Client: The target is bacterial S-adenosylmethionine decarboxylase proenzyme: MDLLSSRSRGGCNGNVQFDLDMVTYEREKRSVMNTLGRHILGDLWNCDVSCLEDIDYVEKLFVRAALKAGAEVREVAFHKFAPQGVSGVVLISESHLTIHSFPEHGYASIDIYTCGDHLQPEEAFHTIVEGLKCRKYDINEIRRGAVFNT

The starting minibinder is: MSIPAAAALRKRLNQLYIDADSLDLPEILRFRRLFQRAHRRERRRSRREARRAGDRALEANVRREFSALANSIETFFNKMIRRYRKRQRAQ

This is the structural model for those sequences.
Amino acid sequence: MDLLSSRSRGGCNGNVQFDLDMVTYEREKRSVMNTLGRHILGDLWNCDVSCLEDIDYVEKLFVRAALKAGAEVREVAFHKFAPQGVSGVVLISESHLTIHSFPEHGYASIDIYTCGDHLQPEEAFHTIVEGLKCRKYDINEIRRGAVFNT
Amino acid sequence: MSIPAAAALRKRLNQLYIDADSLDLPEILRFRRLFQRAHRRERRRSRREARRAGDRALEANVRREFSALANSIETFFNKMIRRYRKRQRAQ
């Protein structure tokens, strides 16, 4: 709760608590763990197989997901493998989204890596889940590049 | 640093790419020319503004962002054309 700094500005009309709050705020802000990036890992099961096999649909879905997250798309690279499966990446100004699909299992592994407080990677994740008609998923977030107060 | 004109044009390119399946080849080629013209116009304008500001870092960023945008325009339109041809073969 309280980072107890007892320094005061003085004076009966002074805002002693405000001054202490400002010093505490600056120290707490410096001590709060910040990360340079958010990395969402998703395991999507029971997806629509026809969606997973359609490389053009998957590519458009991932571009739409990036836009829903507030990202700017710079480049896409998608490849279809024999006998089946799609791997792809959407390069955004603030990192990337990727997929590797296994239509034979109704499964896709995805990752969404974003750098920037204005981005909402959760929106991209939910867009992808909806677009693949995924009925079961696991989600895990890893914070990358932790920066601590010095 | 964001270059507003480049970001705006990129947003329009991204949206067109999502919607491109409804376009025939003449329309795709027409849009490509429009984006190429807009890219040249906005690059020139942004470069002039950076020079007037005397900001060498901004000038360098303008070059980087518009070069990346030119590449995006090329690759996204090539993909639109390839998808169009694939649709024609499937019909």

Consultant: Every structure and outcome here is computed rather than measured.

Client: Your verdict on binder swaps N14Y and D21E: tighter, looser or the same?

Consultant: Predicted looser, so the starting design remains the parent. In helix 1, N14 hydrogen-bonds to the backbone of target V73. Tyrosine loses that bond and the pose shifts. E21 keeps the salt bridge to target K60, making position 14 the likelier cause.

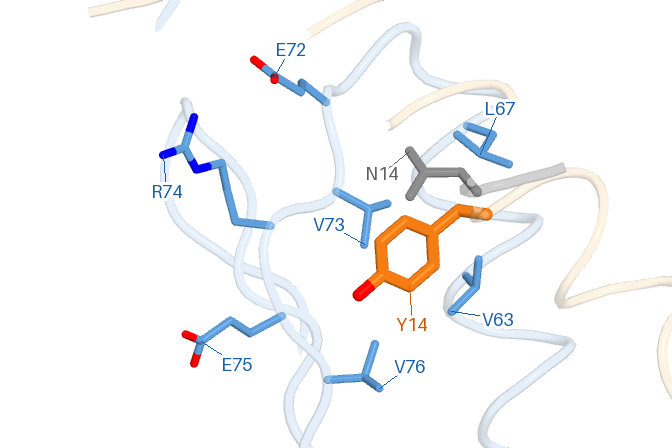
N14Y, with the old side chain gray, the new orange, and target residues including V63, L67 and V73 blue. Throughout, dashed lines are the polar contacts of just the one model drawn; the text goes by what most predictions agree on, which may be fewer bonds.

Client: How do Q15F and E65K affect the bound state?

Consultant: It is greatly destabilised in the prediction, with no reliable pose. Q15 only grazes target L67, but E65, in helix 3, forms a salt bridge with target R74. Lysine probably turns that attraction into repulsion.

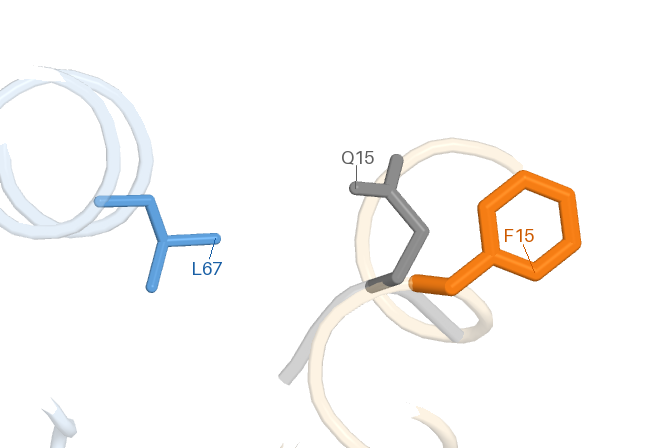
Q15F overlaid on the parent's pose beside target L67.

Client: E65D with K79R: good or bad for binding?

Consultant: Bad; predicted binding drops. R79 gains a salt bridge to target E59 in a shifted pose, but D65 loses target R74. Aspartate keeps the charge yet may be too short.

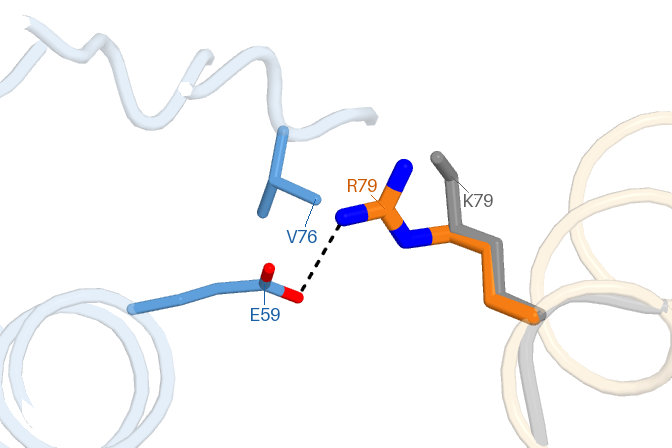
K79R near target E59 and V76, with the parent overlaid on the new pose.

Client: Would the E65K, F76Y variant be preferred over the parent?

Consultant: No, the parent is predicted to bind far better. The variant has no dependable pose. F76 normally rests against target V73 and V76, but the repeated charge reversal facing target R74 is the stronger suspect.

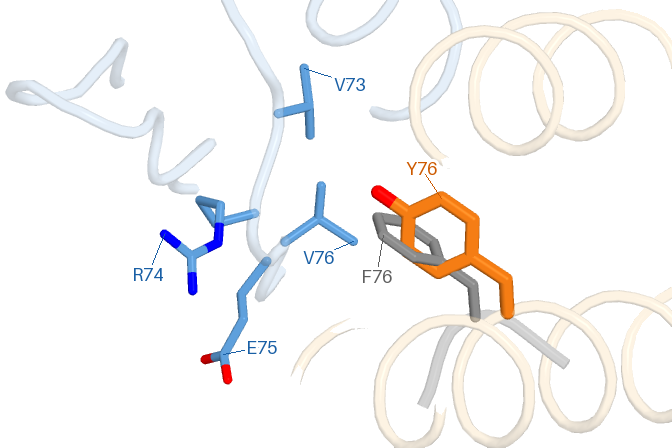
F76Y beside target V73 and V76.

Client: R10T with N14F: tighter, looser or the same?

Consultant: Looser, as modelled. In helix 1, threonine gives up R10's packing against target E72 and R74. F14 reaches a patch of target valines, but both swaps forfeit hydrogen bonds to target V73's backbone, which hydrophobic contact apparently cannot replace.

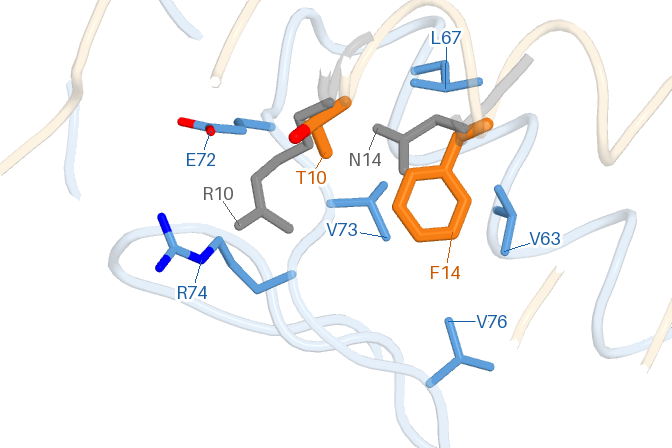
N14F and R10T near target V63, E72, V73, R74 and V76.

Client: What do D19E and F76Y do to the bound state?

Consultant: They are predicted to stabilise it, and this variant becomes the parent. In helix 1, the longer E19 reaches target R64, forming a salt bridge that D19 lacks. Y76 only brushes the target valines, while the shifted pose pairs binder K79 with target E59. The new bridges may explain the gain, though neither swap is isolated.

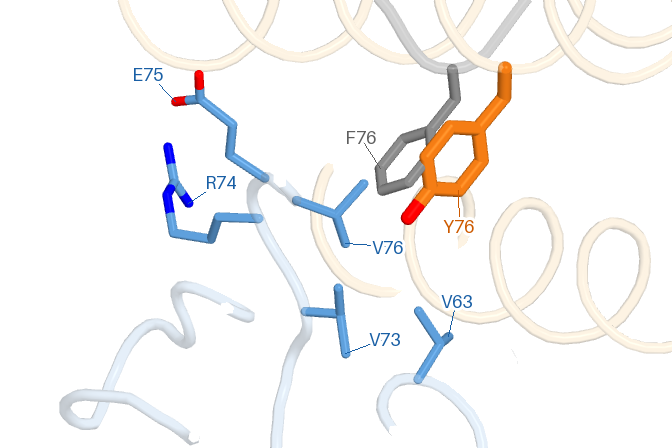
F76Y among target V63, V73 and V76.

Client: Are Y76V and K79H good or bad for binding?

Consultant: Bad; predicted affinity falls steeply. The binder sits differently, with its V76 against target L67. H79 hydrogen-bonds to target E59 in place of lysine's salt bridge, plausibly a poorer match because histidine is mostly uncharged.

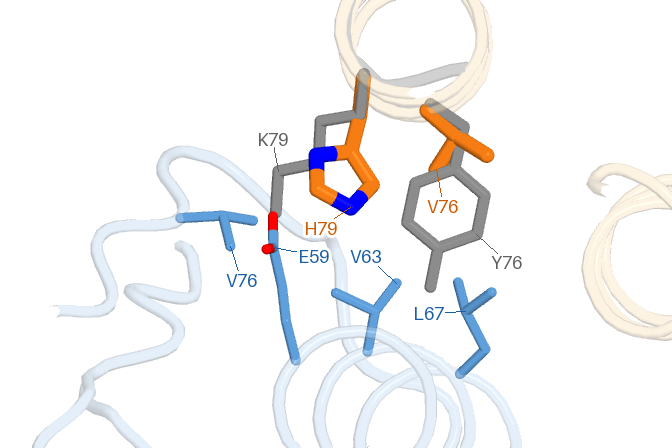
K79H and Y76V near target E59, L67 and V76, with the parent overlaid on the new pose.

Client: Would I18E with R82T beat the parent?

Consultant: No, the parent's computed binding is far better, and the variant has no convincing placement. R82 has no lasting target contact, whereas I18, in helix 1, lies against target V63 and R64. Burying a charge there is probably costly.

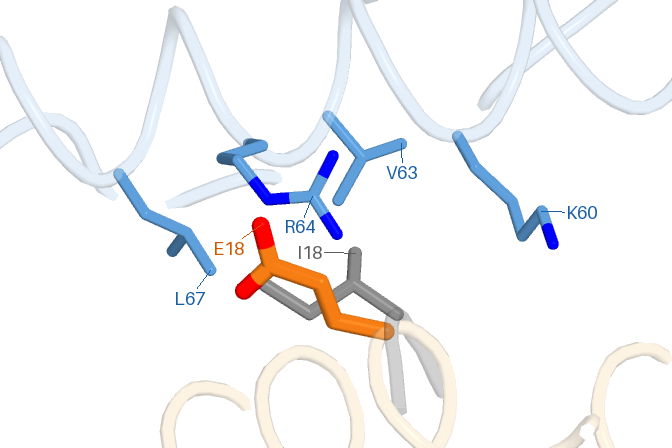
I18E overlaid on the parent's pose near target V63, R64 and L67.

Client: What is the verdict on Y17N with E65Q?

Consultant: Much looser by prediction, with the pose unresolved. In helix 1, Y17 touches and hydrogen-bonds to target E59. Asparagine likely falls short of it, and neutral Q65 cannot form a salt bridge with target R74.

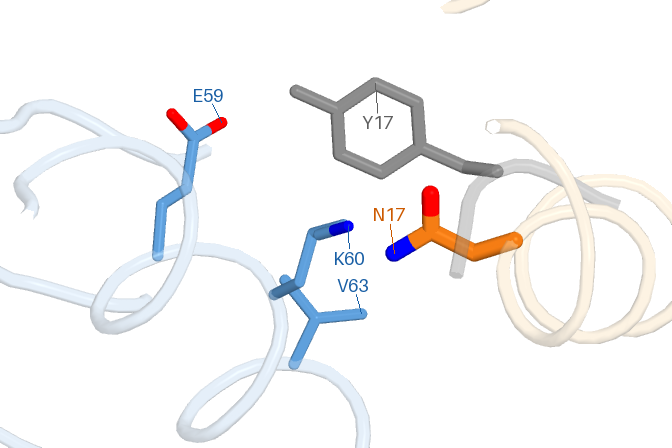
Y17N overlaid on the parent's pose near target E59, K60 and V63.

Client: How would you characterise the impact of Y76F and R83Q?

Consultant: The modelled bound state is stabilised, and both swaps carry forward. Restored F76 settles against target V73 and V76. Further along helix 3, Q83 keeps contact with target D56 and adds a hydrogen bond to target K60, which may prefer a neutral neighbour to arginine. The gain comes despite binder E19 losing its bridge.

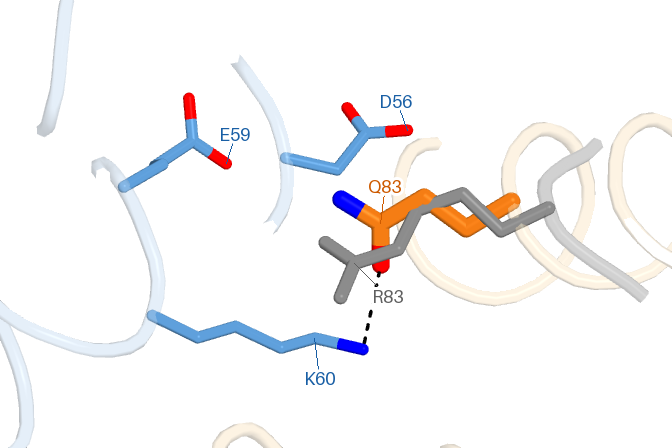
R83Q beside target D56, E59 and K60.

Client: Y17W and D21N: good or bad for binding?

Consultant: Bad; expected binding drops sharply, and no clear pose emerges. Tryptophan may not fit Y17's place against target E59, K60 and V63, while N21 lacks the charge that pairs D21 with target K60.

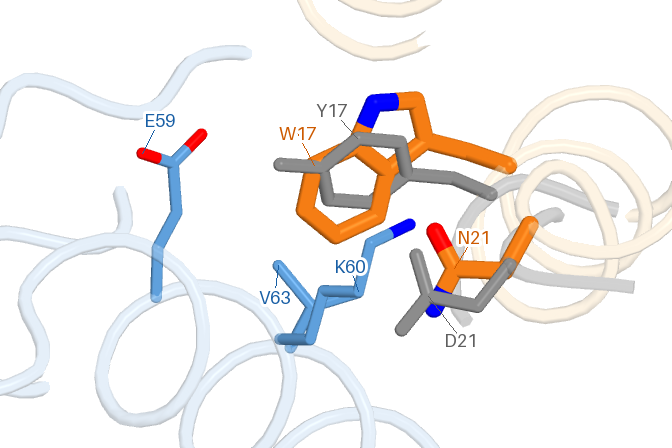
Y17W and D21N near target E59, K60 and V63.

Client: Is R10Y with S72E preferable to the parent?

Consultant: No, predictions strongly favour the parent and leave the variant's pose uncertain. Binder S72, in helix 3, hydrogen-bonds to target R74's backbone, and R10 to target V73's. Both swaps could disrupt that close fit.

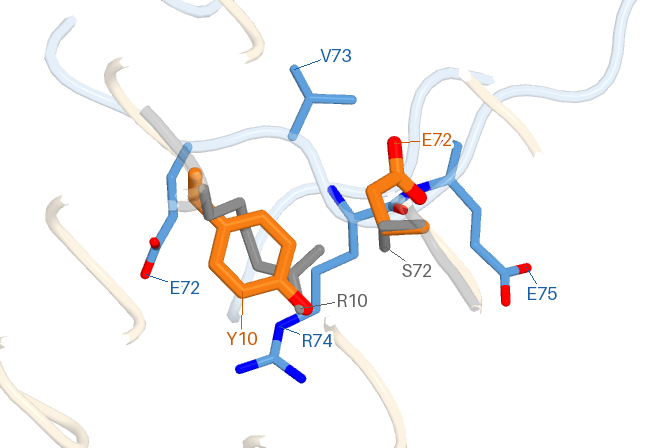
R10Y and S72E overlaid on the parent's pose near target E72, V73 and R74.

Client: K79W and Q83Y: tighter, looser or unchanged?

Consultant: Predicted much looser. W79 lies against target V63 and V76 but loses the salt bridge to target E59. Y83 leaves target D56 and moves its hydrogen bond from target K60 to E59. The pose shifts, perhaps to accommodate the rings.

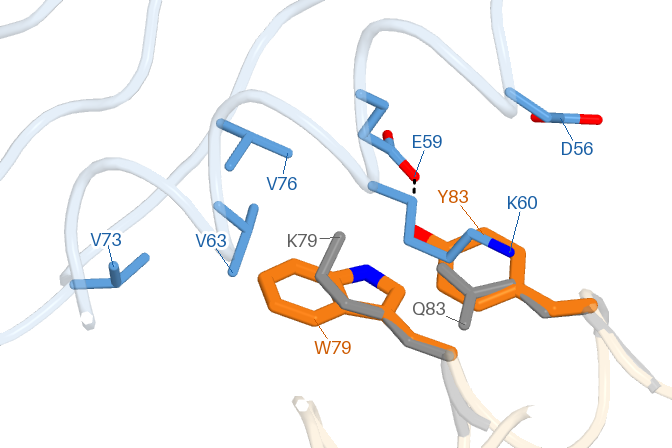
K79W and Q83Y near target D56, E59, K60 and V76, with the parent overlaid on the new pose.

Client: How does the bound state respond to Y17E and Q83Y?

Consultant: It is heavily destabilised in the prediction, without a trustworthy pose. E17 would put a negative charge near target E59 and remove the ring lying on target K60 and V63. Replacing Q83 may add to the damage.

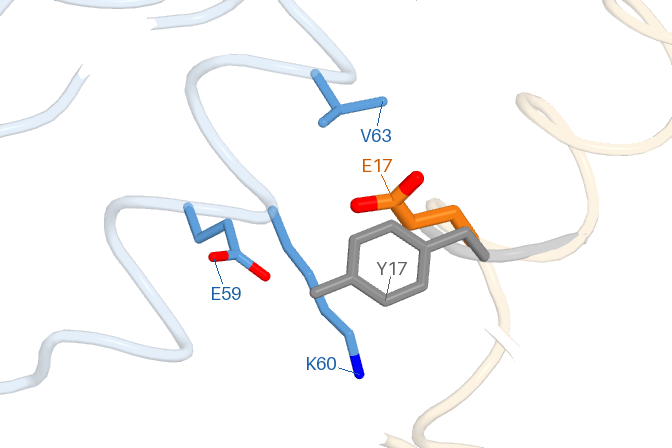
Y17E overlaid on the parent's pose beside target E59, K60 and V63.

Client: Do K11Y and D21Y help or hurt?

Consultant: They hurt predicted binding badly, leaving no settled pose. In helix 1, K11 hydrogen-bonds to target G70's backbone and touches target E72, while D21 pairs with target K60. Bulky, neutral tyrosines probably fill those roles poorly.

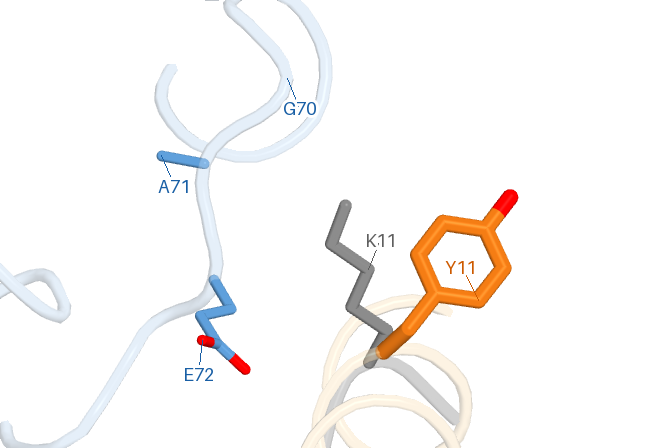
K11Y overlaid on the parent's pose near target G70, A71 and E72.

Client: Would R10W with E19D be preferred over the parent?

Consultant: Yes, it is predicted to bind better and becomes the parent. W10 still lies against target E72 and R74, losing a backbone hydrogen bond but also the like charge beside that arginine. Neither E19 nor D19 holds a target contact here, so W10 is the likelier contributor. Charge removal may not be the whole story: threonine and tyrosine remove it too, yet fare worse alongside other swaps. Tryptophan's broad ring may matter.

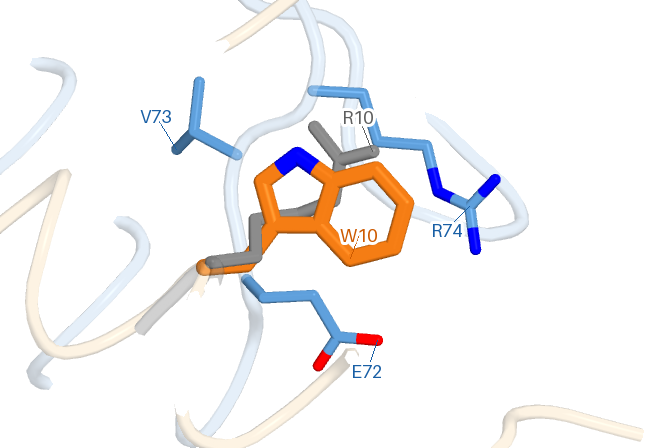
R10W beside target E72, V73 and R74.

Client: Your verdict on Q15W with Y17N?

Consultant: Far looser in the model, with no credible placement. Tryptophan may crowd target L67, where Q15 rests, and asparagine again removes the ring that reaches target E59, K60 and V63.

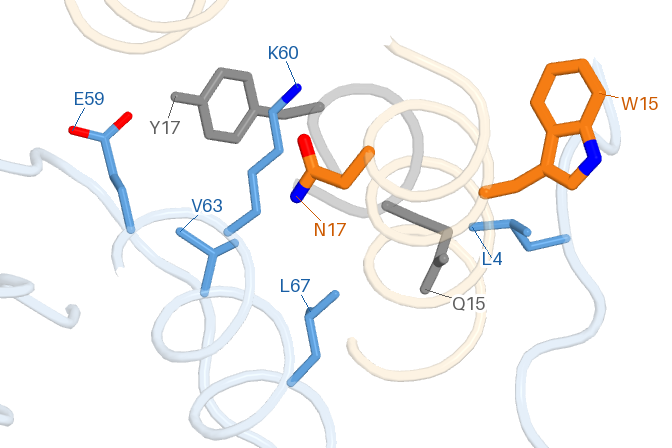
Y17N and Q15W overlaid on the parent's pose near target E59, K60, V63 and L67.

Client: Which variant ranks best overall?

Consultant: The R10W, E19D variant, predicted to bind far better than the start. With positions 19 and 76 restored, it differs only by R10W and R83Q: MSIPAAAALWKRLNQLYIDADSLDLPEILRFRRLFQRAHRRERRRSRREARRAGDRALEANVRREFSALANSIETFFNKMIRQYRKRQRAQ

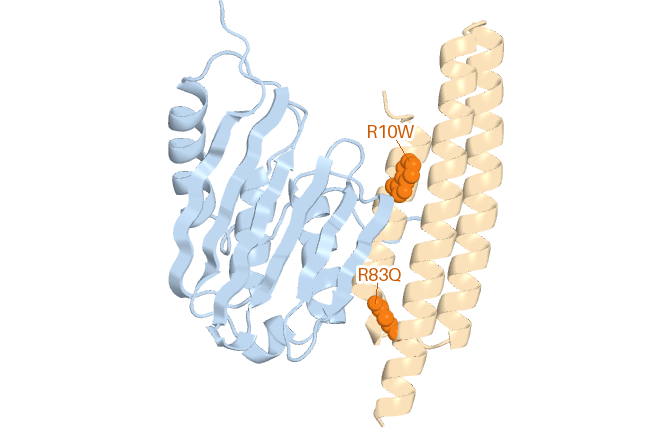
The final complex, with the target pale blue, the binder pale orange, and the R10W and R83Q side chains as orange spheres.

Client: What does this target want from a binder?

Consultant: The predictions favour a hydrophobic centre with polar partners around it. Binder Y17, I18 and F76 cover the patch around target V63 and V76, with Y17 also hydrogen-bonding to target E59. Binder K11, N14 and S72 supply hydrogen bonds to the backbone of target G70, V73 and R74.

They also favour complementary charges: binder D21 and E65 opposite target K60 and R74, and binder K79 and K86 opposite target E59 and D56. Near those positive target residues, a broad aromatic at binder position 10 and a neutral amide at 83 appear preferable to arginine.

Because swaps come in pairs, individual lessons are inferences. Still, the predictions argue against shortening, neutralising or reversing binder E65, replacing Y17, charging positions 18 or 72, removing D21's charge, or putting aromatic rings at 14, 79 or 83.